# Reading the interface between a minibinder and a putative pre-16S rRNA nuclease

Target, a bacterial putative pre-16S rRNA nuclease: MSYKRYLGLDVGTKRIGSAISDPLAITAQPLKVISRLPENKAIEEIKKICNEYNVETIIAGLPKNMDGTLGFQAEDVMTFVEKITAKIGIEVKLEDERLTSKAAERYLIEQNKKPSKNRGLIDITSAILILQQYLDKRSK

Starting minibinder, 65 residues: DEDDRYRVIRRRDDDGDYTYRIIREDDDREYRPFRIVPDDDGNAVAFWREEDGEISIRRVPVEDQ

Here is the predicted structure of the unmutated complex.
């Protein structure tokens, strides 16, 4: 029986950041940036990643408004993960990303990196933080 | 155990509308989906909230009650 992994996704309108758990599901590791469009190719790339790493569960960030309500960005993410679930059949869980998205940008600024030159790194960092938040809760 | 199995029970209410319950096979715990998208092959993509507020999404078989 092979190890099963967790895939973290930061789903944006133009780019998707991705992260993968180690085989023991303790730490989140960077993976890559996937172009959001065309959407059918984005989903196929996610499917290839899931097959390659034997992914058990996809963890996607849920962008809430600052007041905690669900807006257009949350609906966009939910529609996208609906399609993933329908086409790939792997379970998806949604994690609140309000803290992880802010933390990813702050982390890069503290590393003296310009956000405009590191958009893909922000996306990957966000995916890592989303996945790590899930892994930490799961291990308790 | 990480390999939970779920099924969806679909019931037609007195008004002719469908109601859905999600049953976890391991312990018969029940959930109410807040979003459900049936397909033509007897399954649905169901969204529900766990006890800790986490949202789970799965493709699950639908059974008529």
């Amino acid at each position: 029986m092979s190890y099963k992994r967790y895939l973290g996704l930061d789903v944006g309108t133009k780019r998707i950041g991705s992260a993968i758990s180690d085989p023991l599901a303790i730490t989140a590791q960077p993976l890559k940036v996937i172009s959001r469009l065309p959407e059918n190719k984005a989903i196929e790339e996610i499917k290839k990643i899931c097959n390659e790493y034997n992914v058990e569960t996809i963890i996607a960030g849920l962008p809430k408004n600052m007041d905690g309500t669900l807006g257009f960005q949350a609906e966009d993410v939910m529609t996208f993960v609906e399609k993933i679930t329908a086409k790939i059949g792997i379970e998806v869980k949604l994690e609140d990303e309000r803290l992880t998205s802010k933390a990813a940008e702050r982390y890069l600024i503290e590393q003296n990196k310009k956000p405009s030159k590191n958009r893909g790194l922000i996306d990957i960092t966000s995916a890592i933080l989303i996945l790590q938040q899930y892994l930490d809760k799961r291990s308790k | 155990d990480e390999d939970d199995r779920y099924r969806v029970i679909r019931r037609r209410d007195d008004d002719g509308d469908y109601t859905y319950r999600i049953i976890r096979e391991d312990d018969d715990r029940e959930y109410r989906p807040f979003r459900i998208v049936p397909d033509d092959d007897g399954n649905a993509v169901a969204f529900w909230r766990e006890e800790d507020g986490e949202i789970s999404i799965r493709r699950v078989p639908v059974e008529d009650q």

The site joins a target helix, bearing Glu75, Met78, Val81, Glu82 and Thr85, to a target strand that includes Glu91 through Glu95. Strands 4 and 5 of the binder face the helix, while its strand 6 pairs with the target strand through backbone hydrogen bonds. All structures and outcomes here are computed, and none is measured.

Each variant carries one or more swaps in the binder and is compared with the parent sequence, the best design up to that point.

## The helix face and its surroundings

How does p.Arg35Met affect the design?

Prediction: The swap is predicted to be very damaging, and no reliable bound structure emerges. Binder Arg35 forms salt bridges with target Glu75 and Glu82 and a hydrogen bond with target Thr79. Methionine is long but uncharged, so it probably cannot replace arginine on this acidic surface.

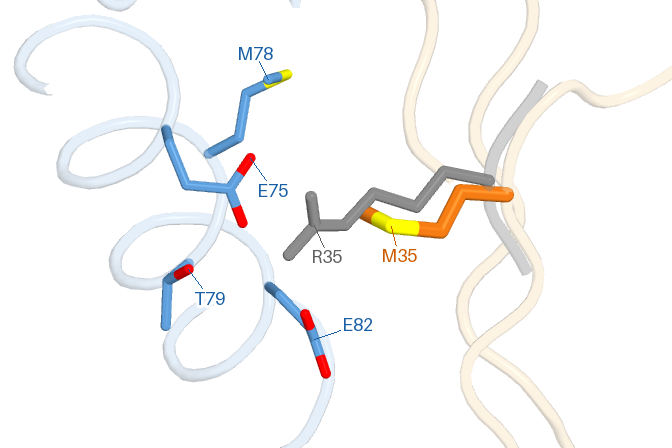
The p.Arg35Met swap is laid onto the parent pose, with the old side chain gray, the new one orange, and target Glu75, Met78, Thr79 and Glu82 blue. Dashes in these pictures mark polar contacts in a single prediction; a bond that most other predictions lack is treated as absent in the text.

What follows from p.Ile55Phe + p.Arg59Tyr, both in strand 6?

Prediction: The variant ranks far worse, with its placement uncertain. Binder Ile55 meets target Leu94 through packing and backbone hydrogen bonding, whereas binder Arg59 only grazes target Thr85 and Ala86. Bulky rings may disturb the strand pairing, though either swap could be responsible.

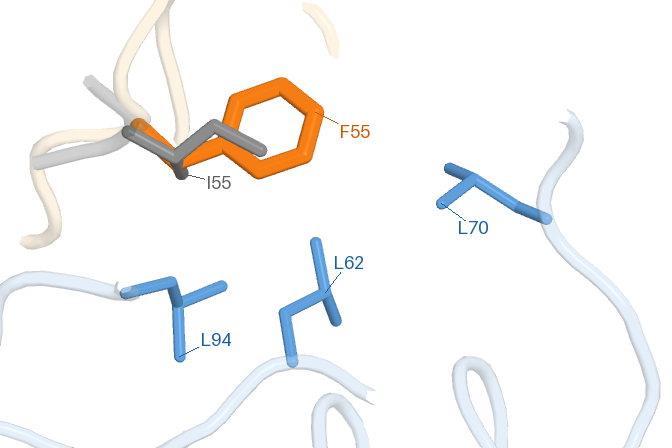
The p.Ile55Phe swap appears with target Leu62, Leu70 and Leu94.

How does p.Val37Arg + p.Phe47Trp compare with the parent sequence?

Prediction: Predicted binding is much weaker, and the binder has no dependable position. In the parent, Val37 touches target Glu82, and Phe47 lies against target Met78, Val81 and Glu82. Although arginine could attract the glutamate, the larger side chains may crowd the helix.

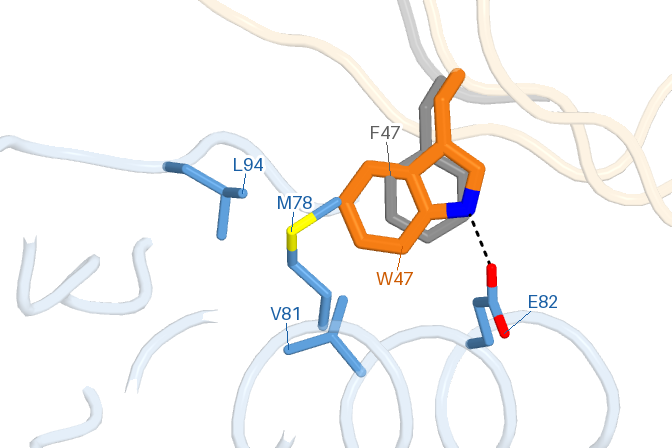
The p.Phe47Trp swap is shown with target Met78, Val81, Glu82 and Leu94.

What is the effect of p.Arg35Gly?

Prediction: The modelled interaction gets far weaker, leaving no trustworthy pose. Glycine has no side chain to reach target Glu75, Thr79 or Glu82, and it may loosen the binder strand. Since methionine also fails here, losing arginine's charged tip is the likely common cause.

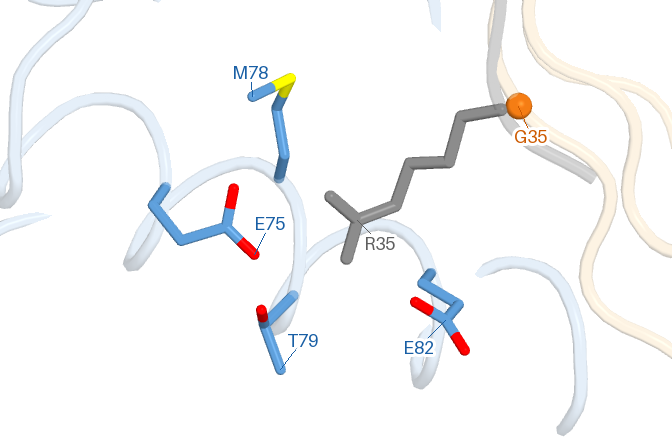
The p.Arg35Gly swap is overlaid on the parent pose beside target Glu75, Met78, Thr79 and Glu82.

Where does p.Phe47Leu rank?

Prediction: It ranks far worse and cannot be placed with confidence. Leucine is still hydrophobic, but presumably cannot cover target Met78, Val81 and Glu82 as the broad, flat ring does.

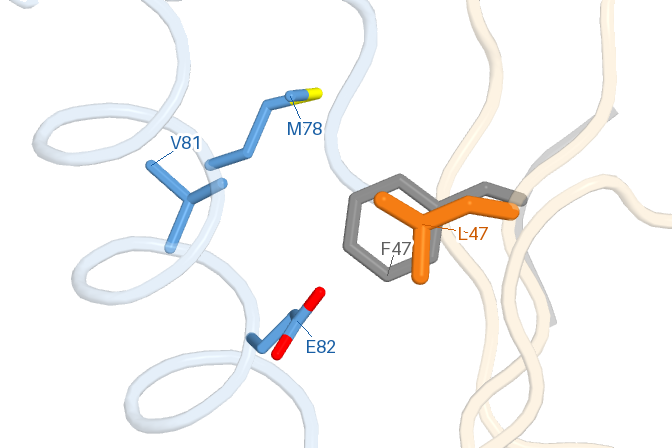
The p.Phe47Leu swap is drawn with target Met78, Val81 and Glu82.

What happens with p.Val37Glu + p.Val45Met?

Prediction: Predicted binding is weaker, and the bound arrangement is unclear. Both binder valines touch target Glu82, with Val45 also meeting target Thr85 and Ala86. The new glutamate could repel Glu82, or methionine could be too long for its space; the effects are not separated.

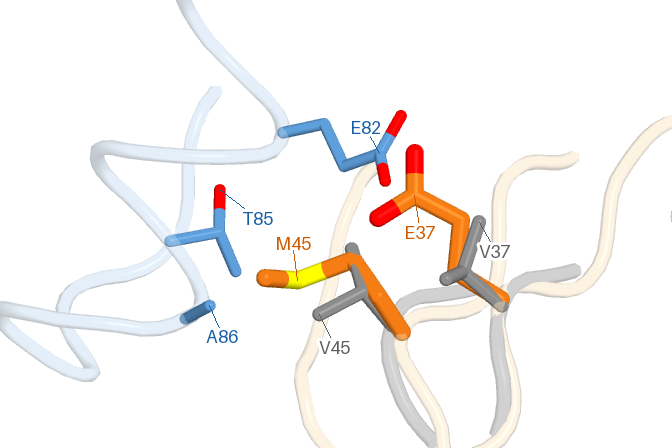
The p.Val37Glu + p.Val45Met swaps are laid onto the parent pose near target Glu82, Thr85 and Ala86.

How does p.Val37Ala fare?

Prediction: It is predicted to be advantageous, and the variant becomes the parent sequence. Alanine keeps valine's contact with target Glu82. Binder Arg35 now also rests on target Met78, while binder Phe47 loses touch with target Val81. A small residue may let the sheet settle against the helix, consistent with the poorer variants carrying arginine or glutamate here.

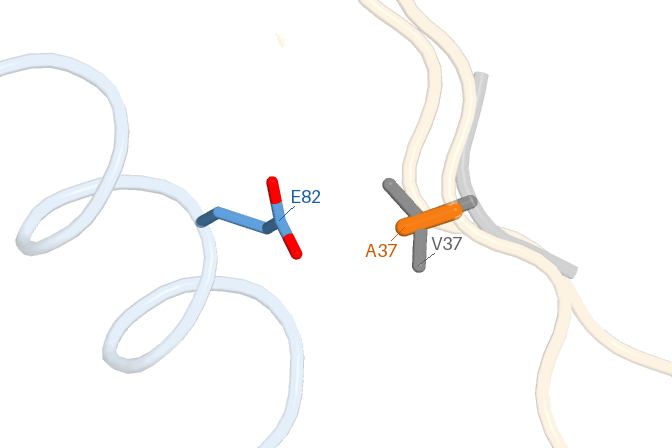
The p.Val37Ala swap appears beside target Glu82.

## The amino-terminal loop, paired strand and hydrophobic patch

What does p.Asp3Arg do?

Prediction: The swap is predicted to be tolerated, ranking about the same, and is not kept. Binder Asp3 has no consistent partner, whereas arginine reaches target Glu56. Despite the opposite charges, a contact from this potentially mobile loop seems to add little.

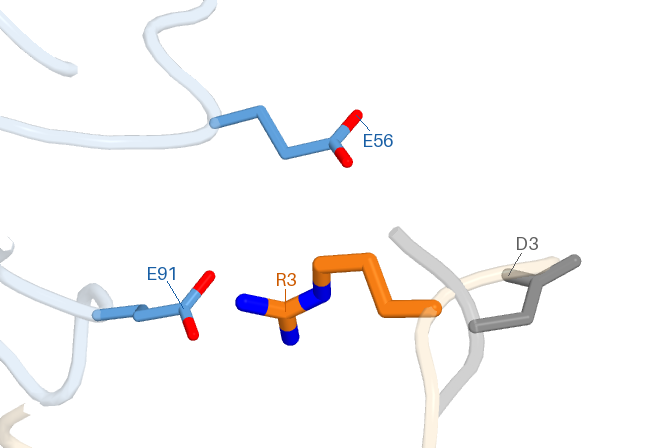
The p.Asp3Arg swap is shown with target Glu56 and Glu91.

How does the interface respond to p.Phe47Trp + p.Arg58Lys?

Prediction: The modelled interaction gets weaker. Tryptophan retains the packing on target Met78 and Glu82, extends to target Val81 and Leu94, and hydrogen-bonds to Glu82. Lysine still touches target Glu91 but lacks arginine's salt bridge, and binder Arg35 loses its hydrogen bond to target Thr79. These polar losses may outweigh the larger ring's added contacts.

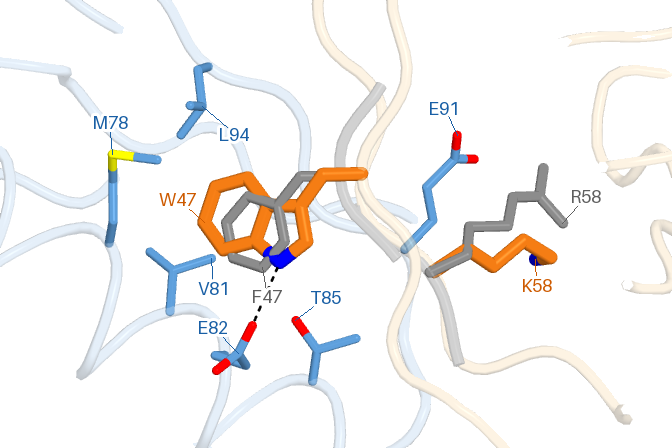
The p.Phe47Trp + p.Arg58Lys swaps appear with target Met78, Val81, Glu82, Thr85, Glu91 and Leu94.

What is expected of p.Ser56Leu + p.Ile57Leu?

Prediction: The pair is predicted to be very damaging. Binder position 56 trades its hydrogen bond to target Lys93 for packing against target Glu91 and Lys93. Binder Leu57 keeps isoleucine's partners, and Phe47 gains target Val81 and Leu94. However, binder Glu54 stops packing against target Lys93, and binder Arg59 loses its packing and backbone hydrogen bond with target Ala86. Extra nonpolar contact apparently does not repay these losses.

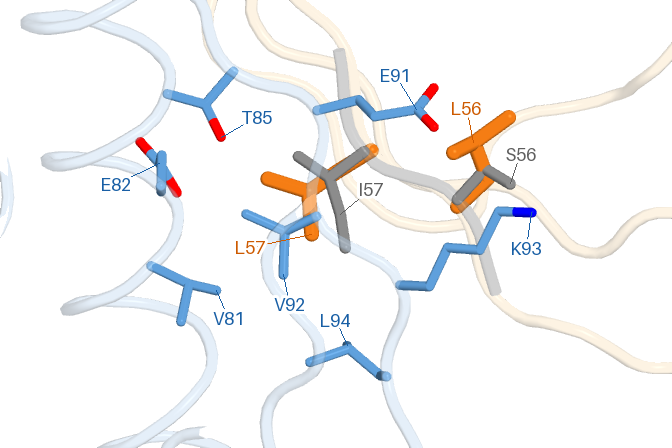
The p.Ser56Leu + p.Ile57Leu swaps are drawn with target residues including Val81, Thr85, Glu91, Val92, Lys93 and Leu94.

Where does p.Ile57Val + p.Arg58Tyr stand?

Prediction: It ranks far worse, and the pose shifts. Tyrosine gives up arginine's salt bridge with target Glu91 and finds no lasting partner. Valine holds target Thr85 and Val92 but loses Val81 and Leu94. Binder Val45 leaves the helix, while binder Trp48 engages target Met78, Val81 and Glu82. The lost salt bridge may have helped hold the binder in place.

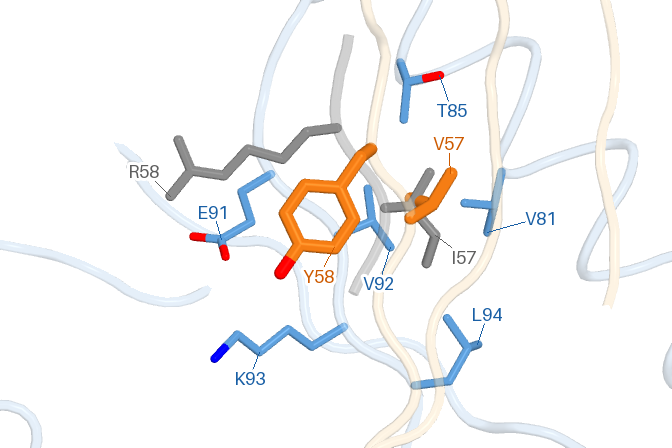
The p.Ile57Val + p.Arg58Tyr swaps are shown with target Val81, Thr85, Glu91, Val92, Lys93 and Leu94.

What results from p.Glu2Ser + p.Ile57Val?

Prediction: Predicted binding is stronger, and both swaps enter the parent sequence. Binder position 2 exchanges a salt bridge with target Lys4 for a hydrogen bond and packing with target Glu56. Valine retains isoleucine's contacts with target Val81, Thr85, Val92 and Leu94. Binder Phe47 gains target Val81 and Leu94, and binder Glu50 forms a salt bridge with target Lys93. Neither swap earns sole credit, but the result points to tyrosine as the likelier problem in the preceding variant.

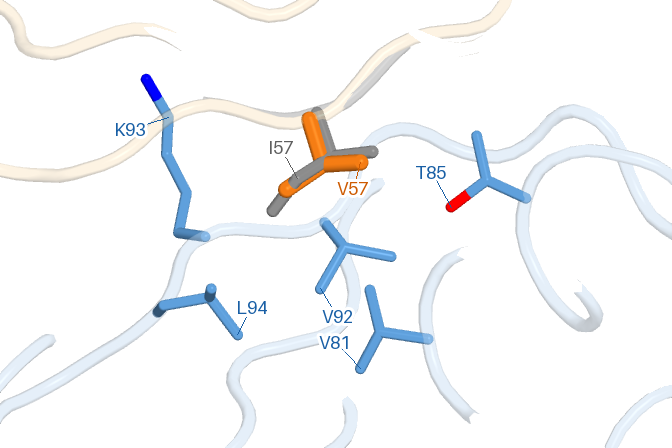
The p.Ile57Val swap appears with target Val81, Thr85, Val92, Lys93 and Leu94.

How does p.Phe47Leu behave in this parent sequence?

Prediction: The modelled interaction again gets much weaker. Leucine touches target Met78 and Glu82 but misses Val81 and Leu94, and binder Ala37 loses contact with target Glu82. The ring's value seems to lie in spanning the target's helix and strand.

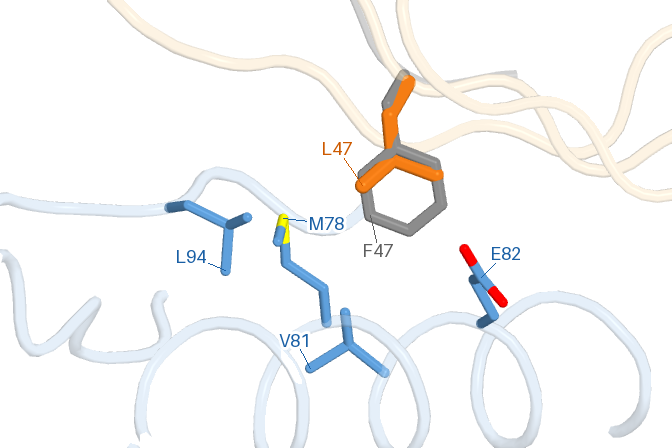
The p.Phe47Leu swap is drawn beside target Met78, Val81, Glu82 and Leu94.

## The charged rim and the packing beside it

What is the outcome of p.Val8Ala + p.Glu50Asp?

Prediction: The variant ranks better and becomes the parent sequence. The shorter aspartate preserves the salt bridge with target Lys93, while binder Glu54 stops packing there and gains a salt bridge with target Lys137. This rearrangement may help. Binder position 8 has no regular target contact before or after, so contacts cannot explain any part it plays.

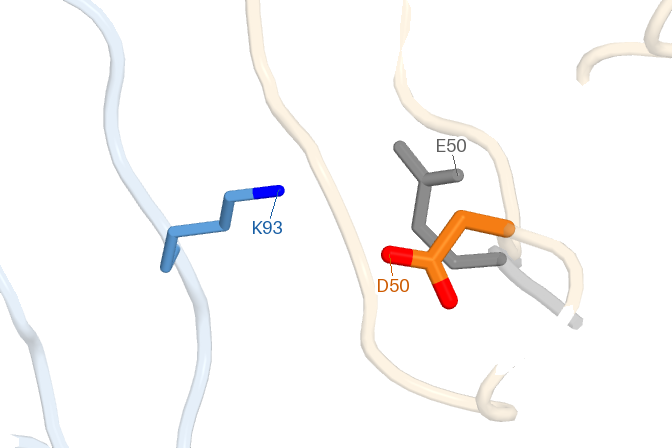
The p.Glu50Asp swap is shown with target Lys93.

How does p.Ser2His + p.Val45Lys perform?

Prediction: Predicted binding is far weaker, with no credible placement. The swaps replace the serine bonded to target Glu56 and the valine resting on target Glu82, Thr85 and Ala86. Lysine, like methionine earlier, may be too long for position 45, although neither is tested alone.

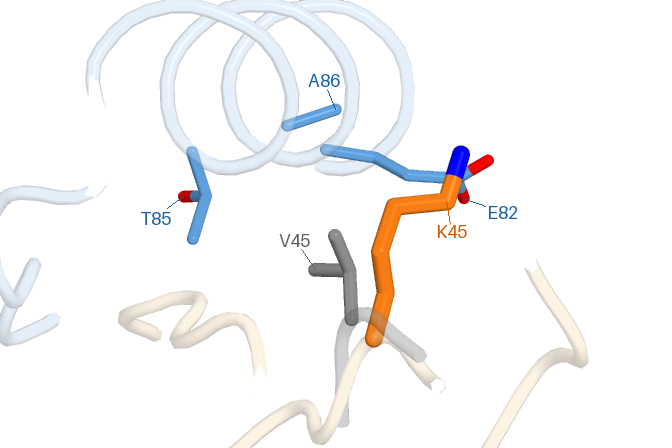
The p.Val45Lys swap is overlaid on the parent pose with target Glu82, Thr85 and Ala86.

What comes of p.Asp50Met + p.Ile55Leu?

Prediction: The combination is predicted to be very damaging and leaves the pose unresolved. Methionine cannot reproduce aspartate's salt bridge with target Lys93. Leucine lacks isoleucine's strand-favoring beta branch and may pair less well beside target Leu94. Either change could account for the decline.

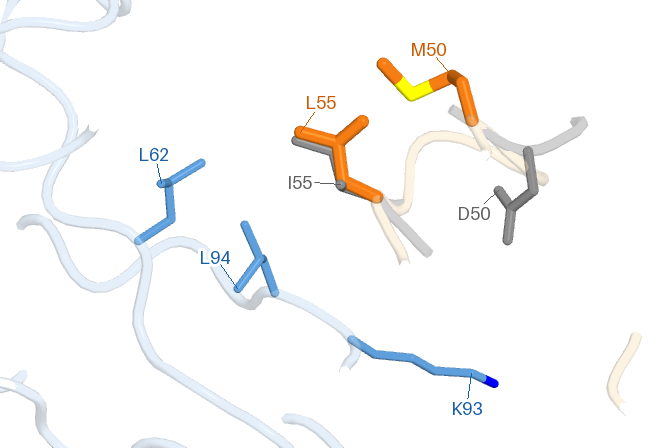
The p.Asp50Met + p.Ile55Leu swaps appear with target Leu62, Lys93 and Leu94.

How does p.Phe34Ser + p.Phe47Val rank?

Prediction: It ranks far worse, without a reliable complex. Binder Phe34 only brushes target Met78, whereas Phe47 spans target Met78, Val81, Glu82 and Leu94. Given the leucine variants, shrinking position 47 is the likelier cause, though serine could also unsettle the binder's sheet.

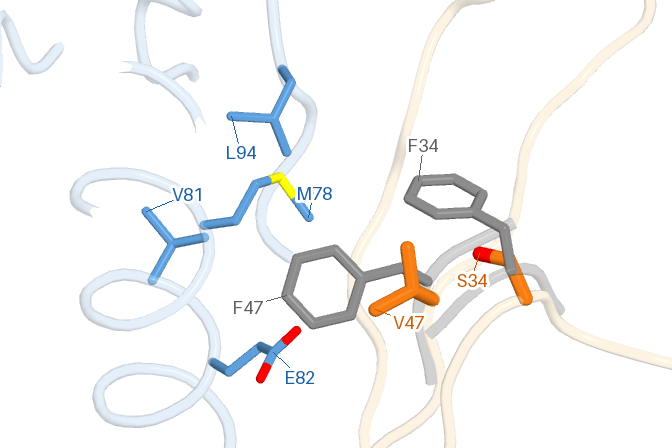
The p.Phe34Ser + p.Phe47Val swaps are drawn with target Met78, Val81, Glu82 and Leu94.

What effect does p.Arg49Thr have?

Prediction: It is predicted to be tolerated, with about the same rank, and the parent sequence stays. Binder Arg49 sits near the similarly charged target Lys64, while threonine makes no persistent contact. Any repulsion relieved seems minor or is offset elsewhere.

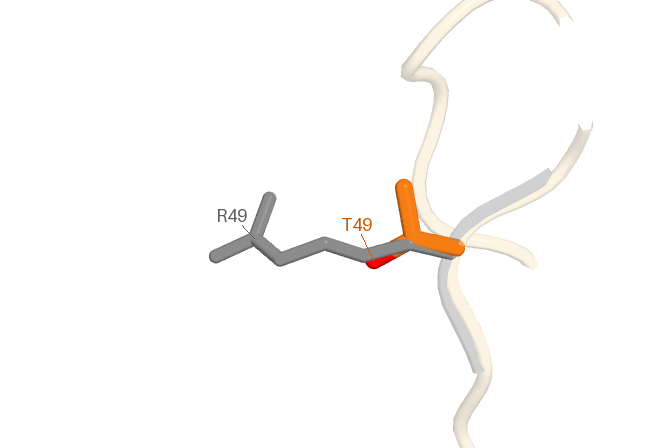
The p.Arg49Thr swap is shown with no target residue near enough to draw.

## The whole interface

The best design carries p.Glu2Ser + p.Val8Ala + p.Val37Ala + p.Glu50Asp + p.Ile57Val. It ranks far better than the start, and its interface is predicted with confidence.

Final sequence: DSDDRYRAIRRRDDDGDYTYRIIREDDDREYRPFRIAPDDDGNAVAFWRDEDGEISVRRVPVEDQ

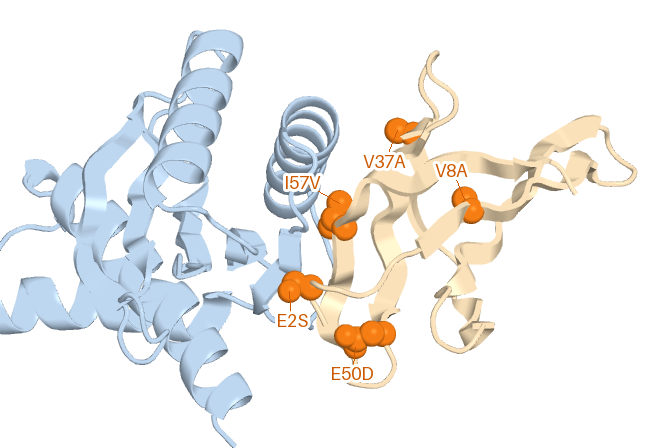
The final complex shows the target in pale blue and the binder in pale orange, with side chains changed from the start as orange spheres.

Along the target helix, the predictions favor arginine at binder position 35, pairing with target Glu75 and Glu82, and phenylalanine at 47, reaching from target Met78 and Val81 to Leu94. Single swaps support both, as well as a small alanine at 37. Paired swaps suggest keeping a compact valine at 45.

Along the target strand, where the evidence comes from paired swaps, the predictions favor beta-branched binder residues at 55 and 57, with backbone bonds to target Leu94 and Val92. Around them, binder Ser56 and an acid at 50 suit target Lys93, and binder Arg58 suits target Glu91. Binder Ser2 and Glu54 add outlying contacts with target Glu56 and Lys137, while binder positions 3 and 49 accept the swaps tried.

The predictions disfavor removing the charge at binder position 35 or shrinking the ring at 47. Less certainly, they argue against long side chains at 37 and 45, tryptophan at 47, and trading the polar partners of the target strand for hydrophobic bulk.